Biochemist: The target is a ParE-like toxin domain protein from a type II toxin-antitoxin system of Bacillales.

Target sequence: MLRVDYLPPAEKYFKKLKDKQLKKKYFEAIREICSDPTVGDAKTGELAGIYSYDIYHQKTNYELAYRLTENDEGEIVVVMMAGTRENFYKELKRYMK

Starting nanobody, numbered sequentially along the chain: QVQLQESGGGLVQAGGSLRLSCAASGRTDDIALMGWFRQAPGKEREFVAAVDWFSRRTYYADSVKGRFTISRDNAKNTVFLQMNSLKPEDTAVYYCAGDTVEIDVTKLPSAEYWGKGTQVTVSS

Computed backbone of the complex, before any changes:
């Protein structure tokens, strides 16, 4: 199972998230991604190299953005951002700049 | 449900070493943060060390840095605390704590699951 690095937006989101069932769904998704990082949707254009994973919870679609990188121990899943679909990709693009 | 079981406590001379284990059972694939606390007689329980299950990032109290090492078993929801260069002031009951959805180590004192503790006694 691959190791995870959390970027600040993702770390802040998970530290502040109070909905335990949504947190559980996010960590289940992260476990799945760490077992097979290709399970997400590969993005294109300005977001090339990033994957997204959709989580449906209480009639709302939540997103998880991640990419892969490598260090001395092998591949790492970099969890970049999490949240609802509204403005998610606008915020992700701003963070990457 | 998650159940935590500590082992490896005992009596050791100052300067010696012990290795504590904390095994999680039940729905063990749910653990996100695990760590160790200790409580000496007449004192408040204090943080010792923690590991984030996903990032593998480790955290240590200043009093144990360089002497204690927390590690995890890749195949199981088990953490170890290797305690080296033990001092009489390390004498305490050591408790394992775990949480299924928390990654903020400052919230680990309010963790969902706690073990019953294992006694560590360091003689001078």
């Amino acid at each position: 199972m691959l190791r995870v690095d959390y970027l600040p937006p993702a770390e802040k989101y998970f530290k502040k998230l109070k909905d335990k069932q949504l947190k559980k769904k996010y960590f289940e998704a992260i476990r799945e991604i760490c077992s097979d990082p290709t399970v997400g949707d590969a993005k294109t254009g300005e977001l090339a190299g990033i994957y997204s994973y959709d989580i449906y919870h209480q009639k709302t679609n939540y997103e998880l953005a991640y990419r892969l990188t490598e260090n001395d121990e092998g591949e790492i899943v970099v969890v970049m951002m999490a949240g609802t679909r509204e403005n998610f990709y606008k915020e992700l693009k701003r963070y990457m700049k | 449900q998650v159940q935590l079981q500590e082992s490896g406590g005992g009596l050791v001379q100052a300067g010696g070493s012990l290795r504590l284990s904390c095994a999680a059972s039940g729905r063990t694939d749910d653990i996100a943060l695990m760590g160790w606390f200790r409580q000496a007689p007449g004192k408040e329980r204090e943080f010792v060390a923690a590991v984030d299950w996903f990032s593998r990032r480790t955290y240590y109290a200043d009093s144990v840095k360089g002497r204690f090492t927390i590690s995890r078993d890749n195949a199981k929801n088990t953490v170890f605390l290797q305690m080296n260069s033990l001092k009489p002031e390390d004498t305490a009951v050591y408790y394992c704590a775990g949480d299924t959805v928390e990654i903020d180590v400052t919230k680990l004192p309010s963790a969902e699951y706690w073990g019953k503790g294992t006694q560590v006694t360091v003689s001078s």

Structural biologist: All the structures and effects we discuss are computed, so they are plausible predictions that no measurement has verified.

Biochemist: The first mutant is V101->T, in the binder's CDR3. The valine rests against target K20, K23 and K24, and its backbone hydrogen-bonds to K23. Is this a predicted improvement or a regression?

Structural biologist: Neither; it performs on par, so the starting design remains the current lead. Threonine keeps the backbone bond and the packing on K23 and K24, though not on K20. Its similar size and branching probably let it stand in for valine.

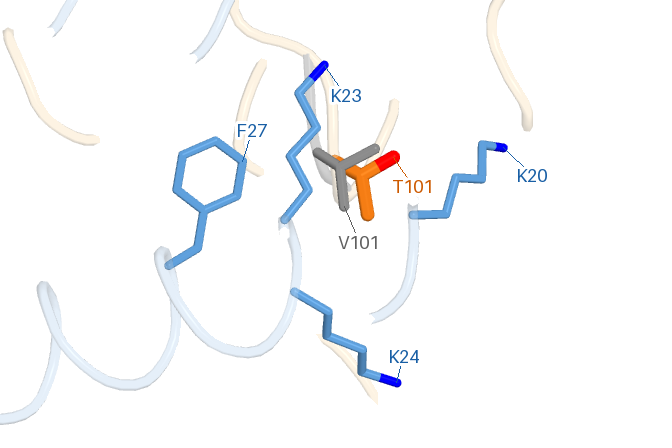
V101->T beside target K20, K23, K24 and F27, with the old side chain gray, the new one orange and target residues blue. In every panel, a dashed line is a polar contact in that particular model; the text counts only contacts that most of the models share.

Biochemist: In CDR2, R56 lies against target R3 and hydrogen-bonds to the backbone of M1. Tell me plainly whether R56->K helps or harms predicted binding.

Structural biologist: It harms. Lysine still touches R3 but misses the M1 bond. Binder S55 also leaves target Y6, and binder V101 leaves K20. Positive charge alone seems insufficient; arginine's longer reach and flat tip may matter.

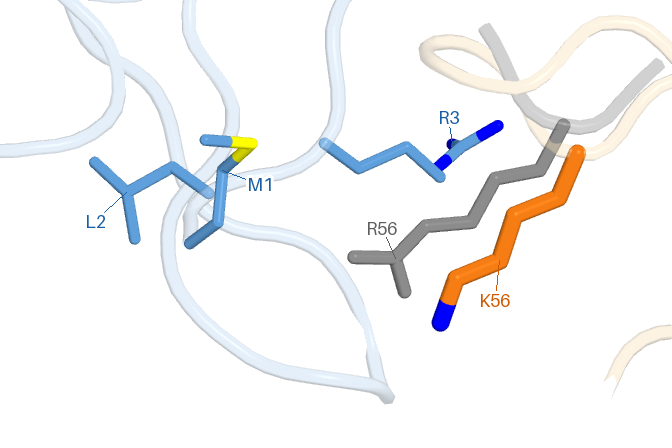
R56->K with target M1, L2 and R3.

Biochemist: Next door, S55 sits against target Y6. Is the binder improved by S55->M?

Structural biologist: It appears not; predicted binding worsens sharply. Methionine still touches Y6, so the contacts don't explain the drop. There may be room for only a small residue.

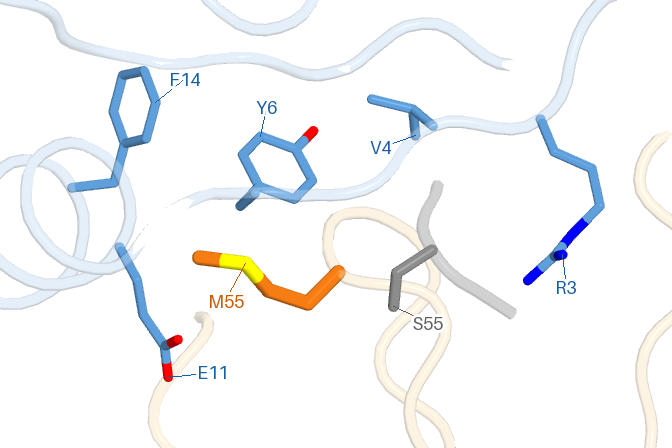
S55->M with target R3, V4, Y6, E11 and F14.

Biochemist: F54, also in CDR2, makes a backbone-to-backbone hydrogen bond with target V4 and nestles among V4, Y6, F27, I30 and R31. Does binding survive F54->K intact?

Structural biologist: No, it is predicted to weaken greatly, and no reliable binding arrangement emerges. This patch between the target's strand and helix is largely hydrophobic, so burying a charge there is probably costly.

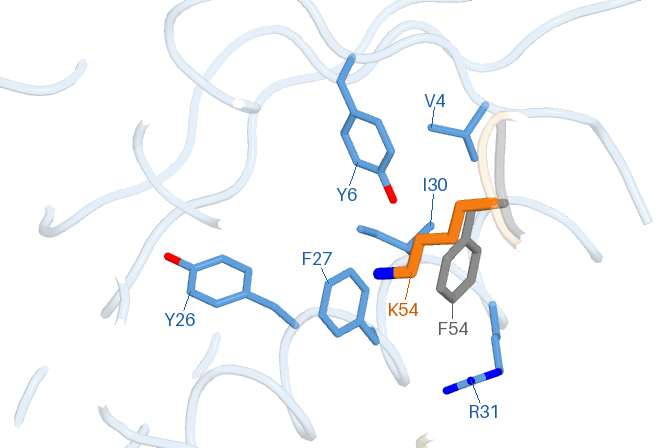
F54->K laid onto the earlier pose, with target V4, Y6, F27, I30 and R31.

Biochemist: I103 in CDR3 presses against target F14, K15 and F27. How does I103->M stack up against the current lead?

Structural biologist: Far behind it in predicted binding, with the mutant's placement uncertain. Both residues are hydrophobic, so shape is the likely issue: compact, branched isoleucine may fit against those aromatic rings better than a long, flexible chain.

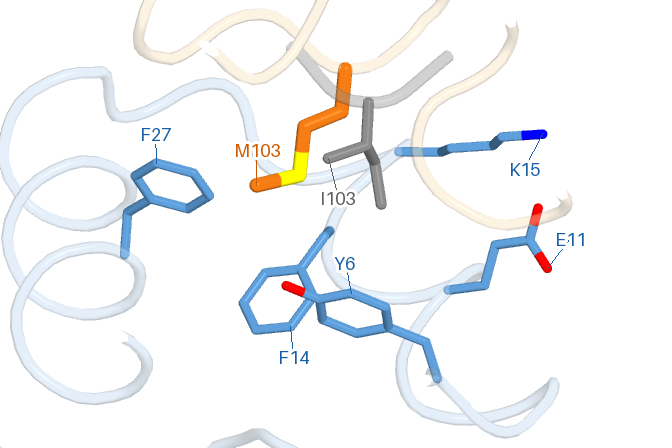
I103->M with target Y6, E11, F14, K15 and F27.

Biochemist: Back to F54, in its patch around target V4, F27 and I30. Could F54->E cost the binder some of its grip?

Structural biologist: Yes, the modelled grip loosens drastically, again without a trustworthy pose. Even with target R31 nearby, a negative charge fails like the positive one, which suggests the site needs a nonpolar group.

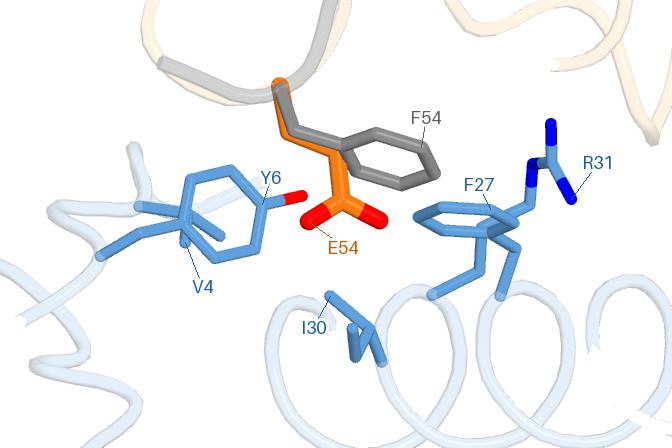
F54->E laid onto the earlier pose, with target V4, Y6, F27, I30 and R31.

Biochemist: F54->L replaces that same ring with an aliphatic side chain. Is it an improvement or a regression in predicted binding?

Structural biologist: An improvement, and it becomes the current lead. Leucine keeps the backbone bond to target V4 and packs against V4, F27 and I30, while giving up Y6 and R31. Since it touches less, I infer that a smaller hydrophobic group simply seats more comfortably.

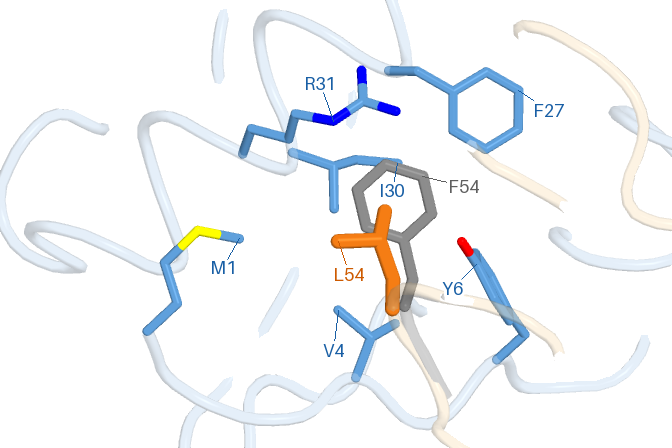
F54->L with target V4, Y6, F27, I30 and R31.

Biochemist: With L54 in place, binder S55 touches target Y6 and has a backbone hydrogen bond to R3. Does S55->N help or harm?

Structural biologist: It harms predicted binding severely, and the model cannot place the mutant with confidence. Asparagine is polar like serine but bulkier, so this fits the idea of limited space beside the target's strand.

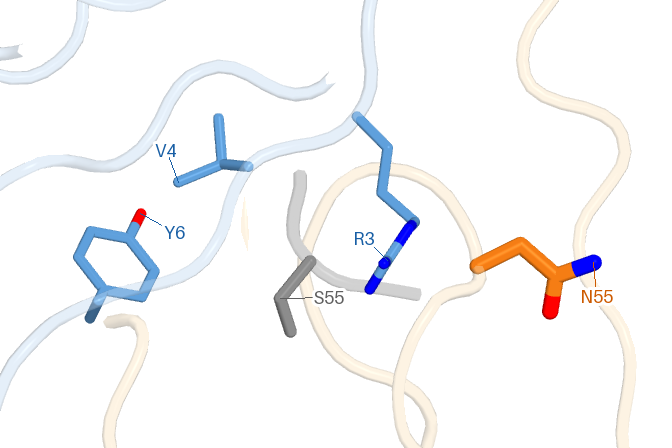
S55->N laid onto the earlier pose, with target R3, V4 and Y6.

Biochemist: Binder V101 still lies along target K20, K23 and K24. Does V101->Q improve the design?

Structural biologist: It appears not; computed binding is much worse, with no dependable pose. Threonine is tolerated here, so polarity alone is an unlikely cause. A short, branched side chain probably suits the lysines' hydrocarbon stems better.

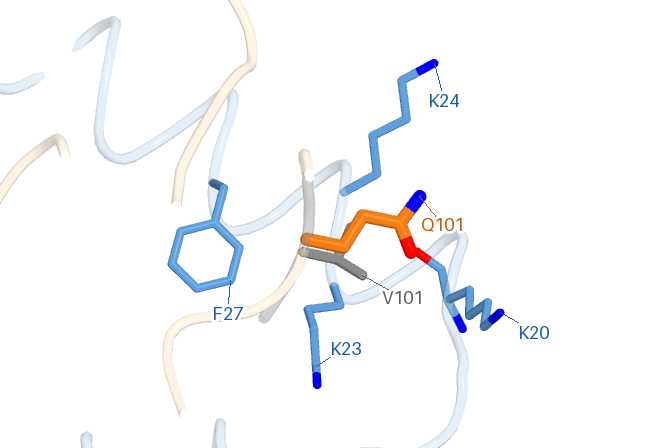
V101->Q with target K20, K23, K24 and F27.

Biochemist: D104 in CDR3 leans on target K15. Does binding come through D104->L intact?

Structural biologist: No, it weakens greatly in the prediction. Leucine touches target Y6 and E11 instead, and other contacts shift. Binder A32 gains target F27, and binder R57 gains a salt bridge to D5 and a bond to the Y6 backbone. But binder R56 loses its M1 bond, V101 its K23 bond, and I103 its contact with K15. Aspartate may help hold the loop beside that positive lysine, and the new contacts don't compensate.

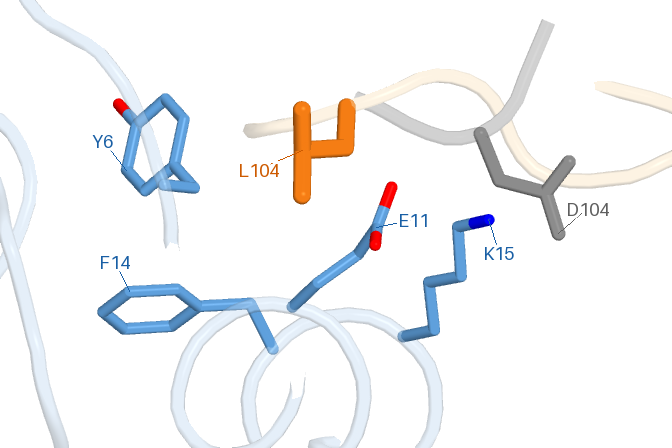
D104->L with target Y6, E11, F14 and K15.

Biochemist: Further along CDR3, K107 hydrogen-bonds to the backbone of target K15. How does K107->L compare with the current lead?

Structural biologist: Far behind it, by prediction. Leucine's side chain cannot donate that bond and finds no lasting contact. Binder L54 also leaves target I30, while binder R56 and V101 lose their bonds to M1 and K23. The lysine may therefore steady the wider interface.

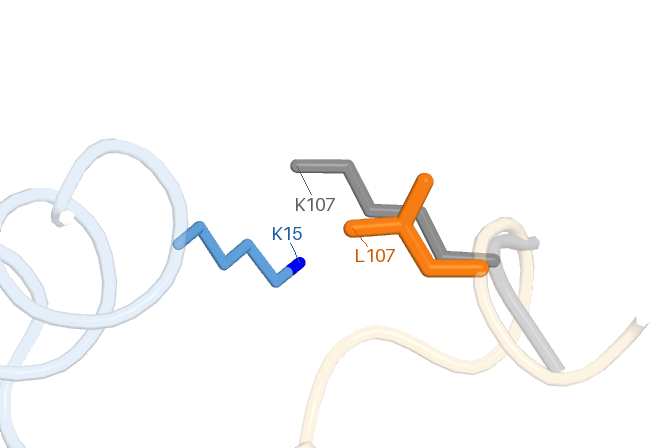
K107->L with target K15.

Biochemist: Now S55->H, where the serine meets target R3 and Y6. Could that loosen the grip?

Structural biologist: Yes, the predicted grip loosens greatly, and no convincing complex forms. Methionine, asparagine and histidine differ in chemistry but are all larger than serine, making crowding the simplest inference.

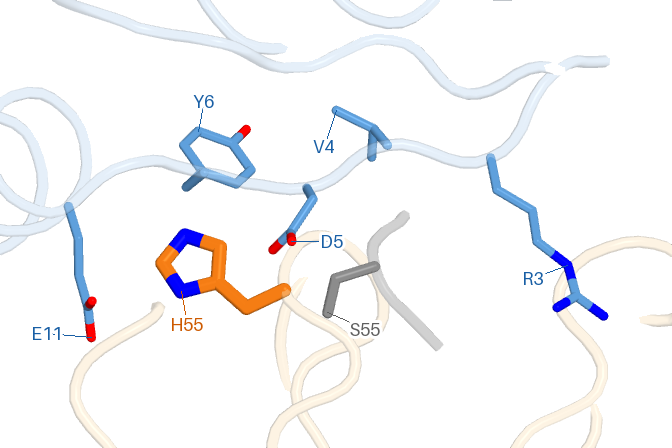
S55->H with target R3, V4, D5, Y6 and E11.

Biochemist: A32 in CDR1 has no consistent contact with the target. Is A32->V an improvement or a regression?

Structural biologist: A predicted improvement, so the current lead now carries F54->L/A32->V. Valine reaches target F27, plausibly filling a hydrophobic gap that alanine leaves. That seems to outweigh the losses: binder D29's backbone bond to target R31, L54's contact with I30, and I103's with K15.

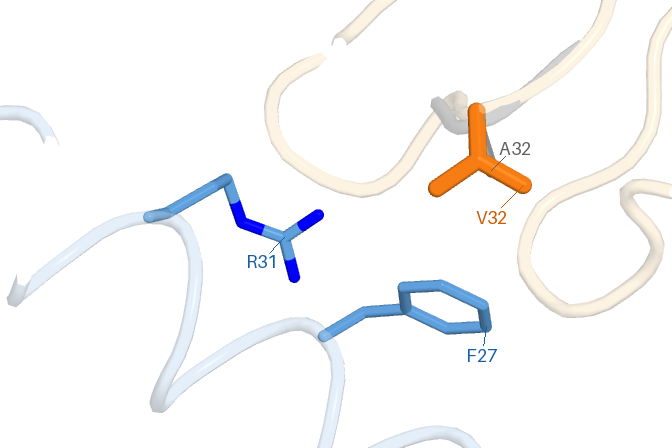
A32->V with target F27 and R31.

Biochemist: In this lead, binder R56 only rests against target R3. Does R56->K help or harm here?

Structural biologist: It harms, and this time the predicted loss is large. Lysine keeps the R3 contact and binder D29 regains its bond to target R31, but binder E112 loses its salt bridge to K20. The M1 bond is already absent, so it cannot be the whole reason arginine is preferred. The local contacts leave that unexplained.

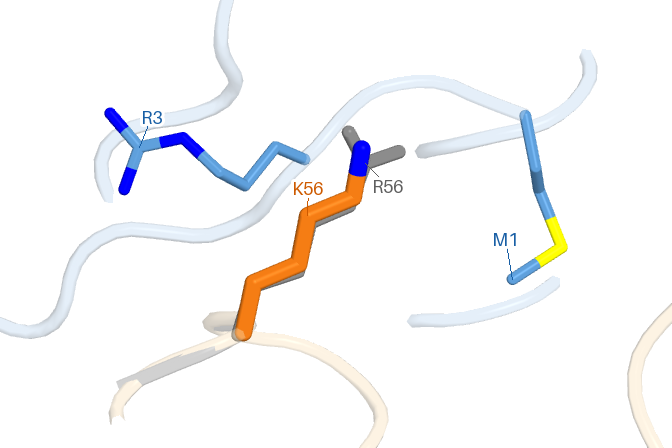
R56->K with target M1 and R3.

Biochemist: Binder D104 still sits against target K15. Is the design improved by D104->Y?

Structural biologist: It appears not; modelled binding falls steeply and the pose is unresolved. Like leucine, tyrosine removes the negative charge and adds bulk. Either could be responsible, and these mutants don't separate the two.

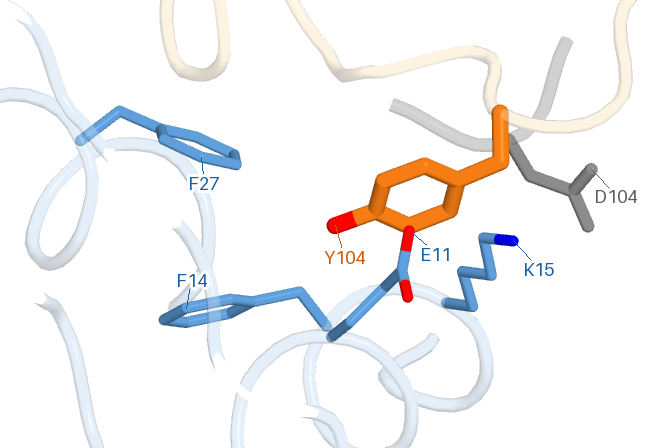
D104->Y laid onto the earlier pose, with target E11, F14, K15 and F27.

Biochemist: D52 in CDR2 only grazes target Y6. Does binding survive D52->F intact?

Structural biologist: No, it is expected to weaken greatly, with no credible pose. So faint a contact explains little. The ring may crowd the interface, or aspartate may support the shape of CDR2.

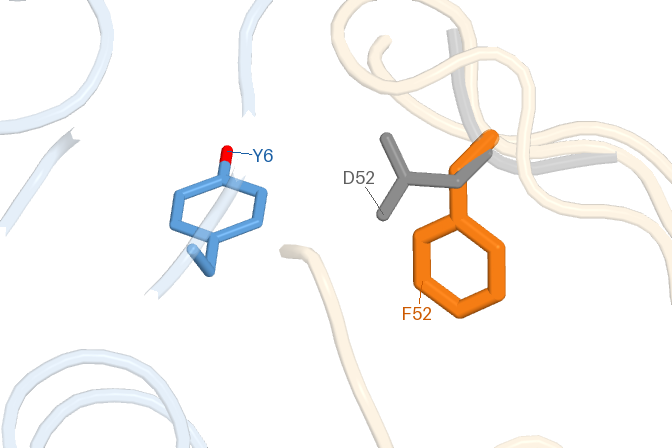
D52->F laid onto the earlier pose, with target Y6.

Biochemist: P109 in CDR3 makes no regular contact with the target. Where does P109->A stand against the current lead?

Structural biologist: Roughly level in predicted binding, so the lead keeps its proline. Alanine doesn't engage the target either, and the loop apparently manages without proline's rigidity.

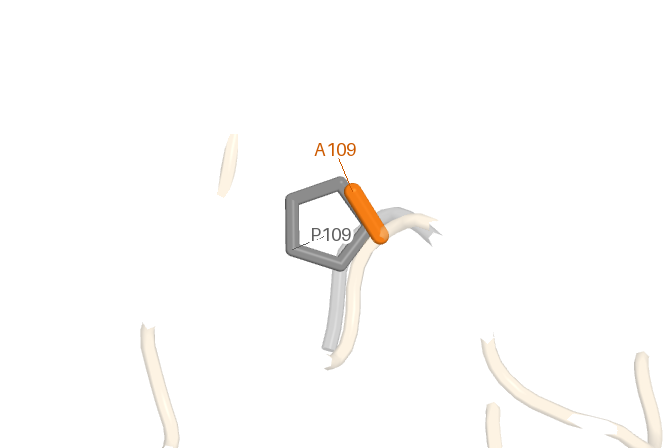
P109->A, with no target residue close enough to be drawn.

Biochemist: E102 in CDR3 forms a salt bridge with target K23. Could E102->L cost some grip?

Structural biologist: Yes, the computed grip loosens greatly. The binder adopts a different pose, in which leucine has no stable target contact. The charge pair probably helps set the orientation on this lysine-rich helix.

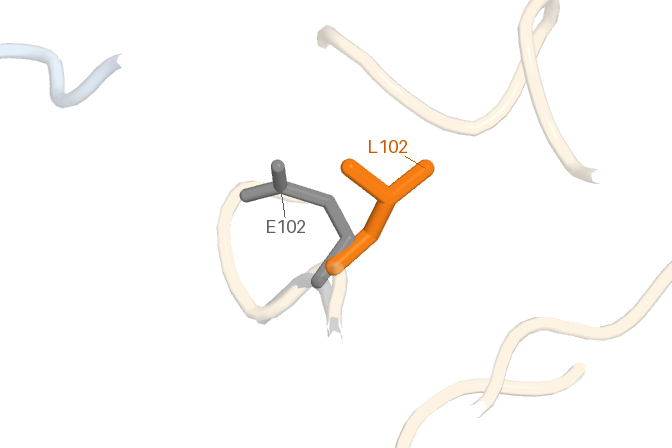
E102->L with the old binder laid onto the new pose and no target residue close enough to be drawn.

Biochemist: E112, also in CDR3, has a salt bridge to target K20. Is E112->Y an improvement or a regression?

Structural biologist: A large predicted regression, leaving the binder's position in doubt. Tyrosine has no negative charge to pair with K20, which probably removes an anchor, though its bulk may contribute.

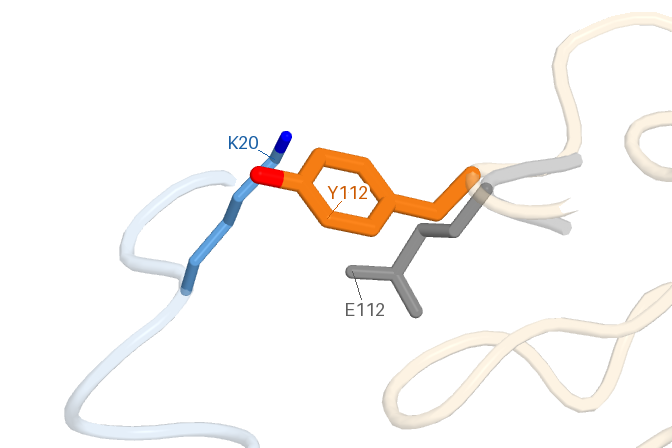
E112->Y with target K20.

Biochemist: Which design comes out best overall?

Structural biologist: The one carrying F54->L/A32->V. Its predicted binding is far better than the starting design's, and its interface is modelled with confidence.

Final sequence: QVQLQESGGGLVQAGGSLRLSCAASGRTDDIVLMGWFRQAPGKEREFVAAVDWLSRRTYYADSVKGRFTISRDNAKNTVFLQMNSLKPEDTAVYYCAGDTVEIDVTKLPSAEYWGKGTQVTVSS

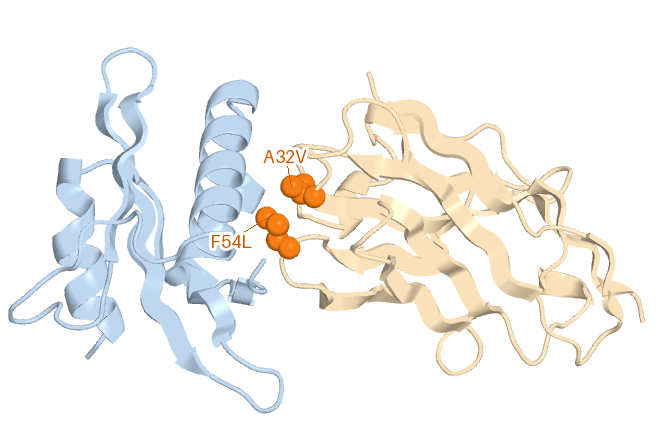
The whole final complex, with the target pale blue, the binder pale orange and the side chains that differ from the start as orange spheres.

Biochemist: So what does this target want from a binder?

Structural biologist: The predictions favor a hydrophobic center built from moderately sized, branched side chains. Binder L54 packs on target V4 and pairs with its backbone, V32 meets F27, and I103 lies against F14 and F27. Position 101 suits valine or threonine against the target's lysines. Along the target's strand, the preference is for small serine at binder position 55, beside Y6, and arginine at 56, against R3.

Around that center, they favor complementary charges and hydrogen bonds: binder E102 with target K23, E112 with K20, D104 beside K15, and K107 bonded to the K15 backbone. In the final model, binder D30 also pairs with target R31, despite the like charge of E28 nearby, and binder R57 pairs with E11, though no mutant tests either position.

Biochemist: And what should a designer avoid?

Structural biologist: The predictions argue against a charge at binder position 54, extra bulk at 52 or 55, and long flexible side chains at 101 or 103. They also disfavor lysine at 56, and trading the charged CDR3 contacts for hydrophobic or aromatic residues.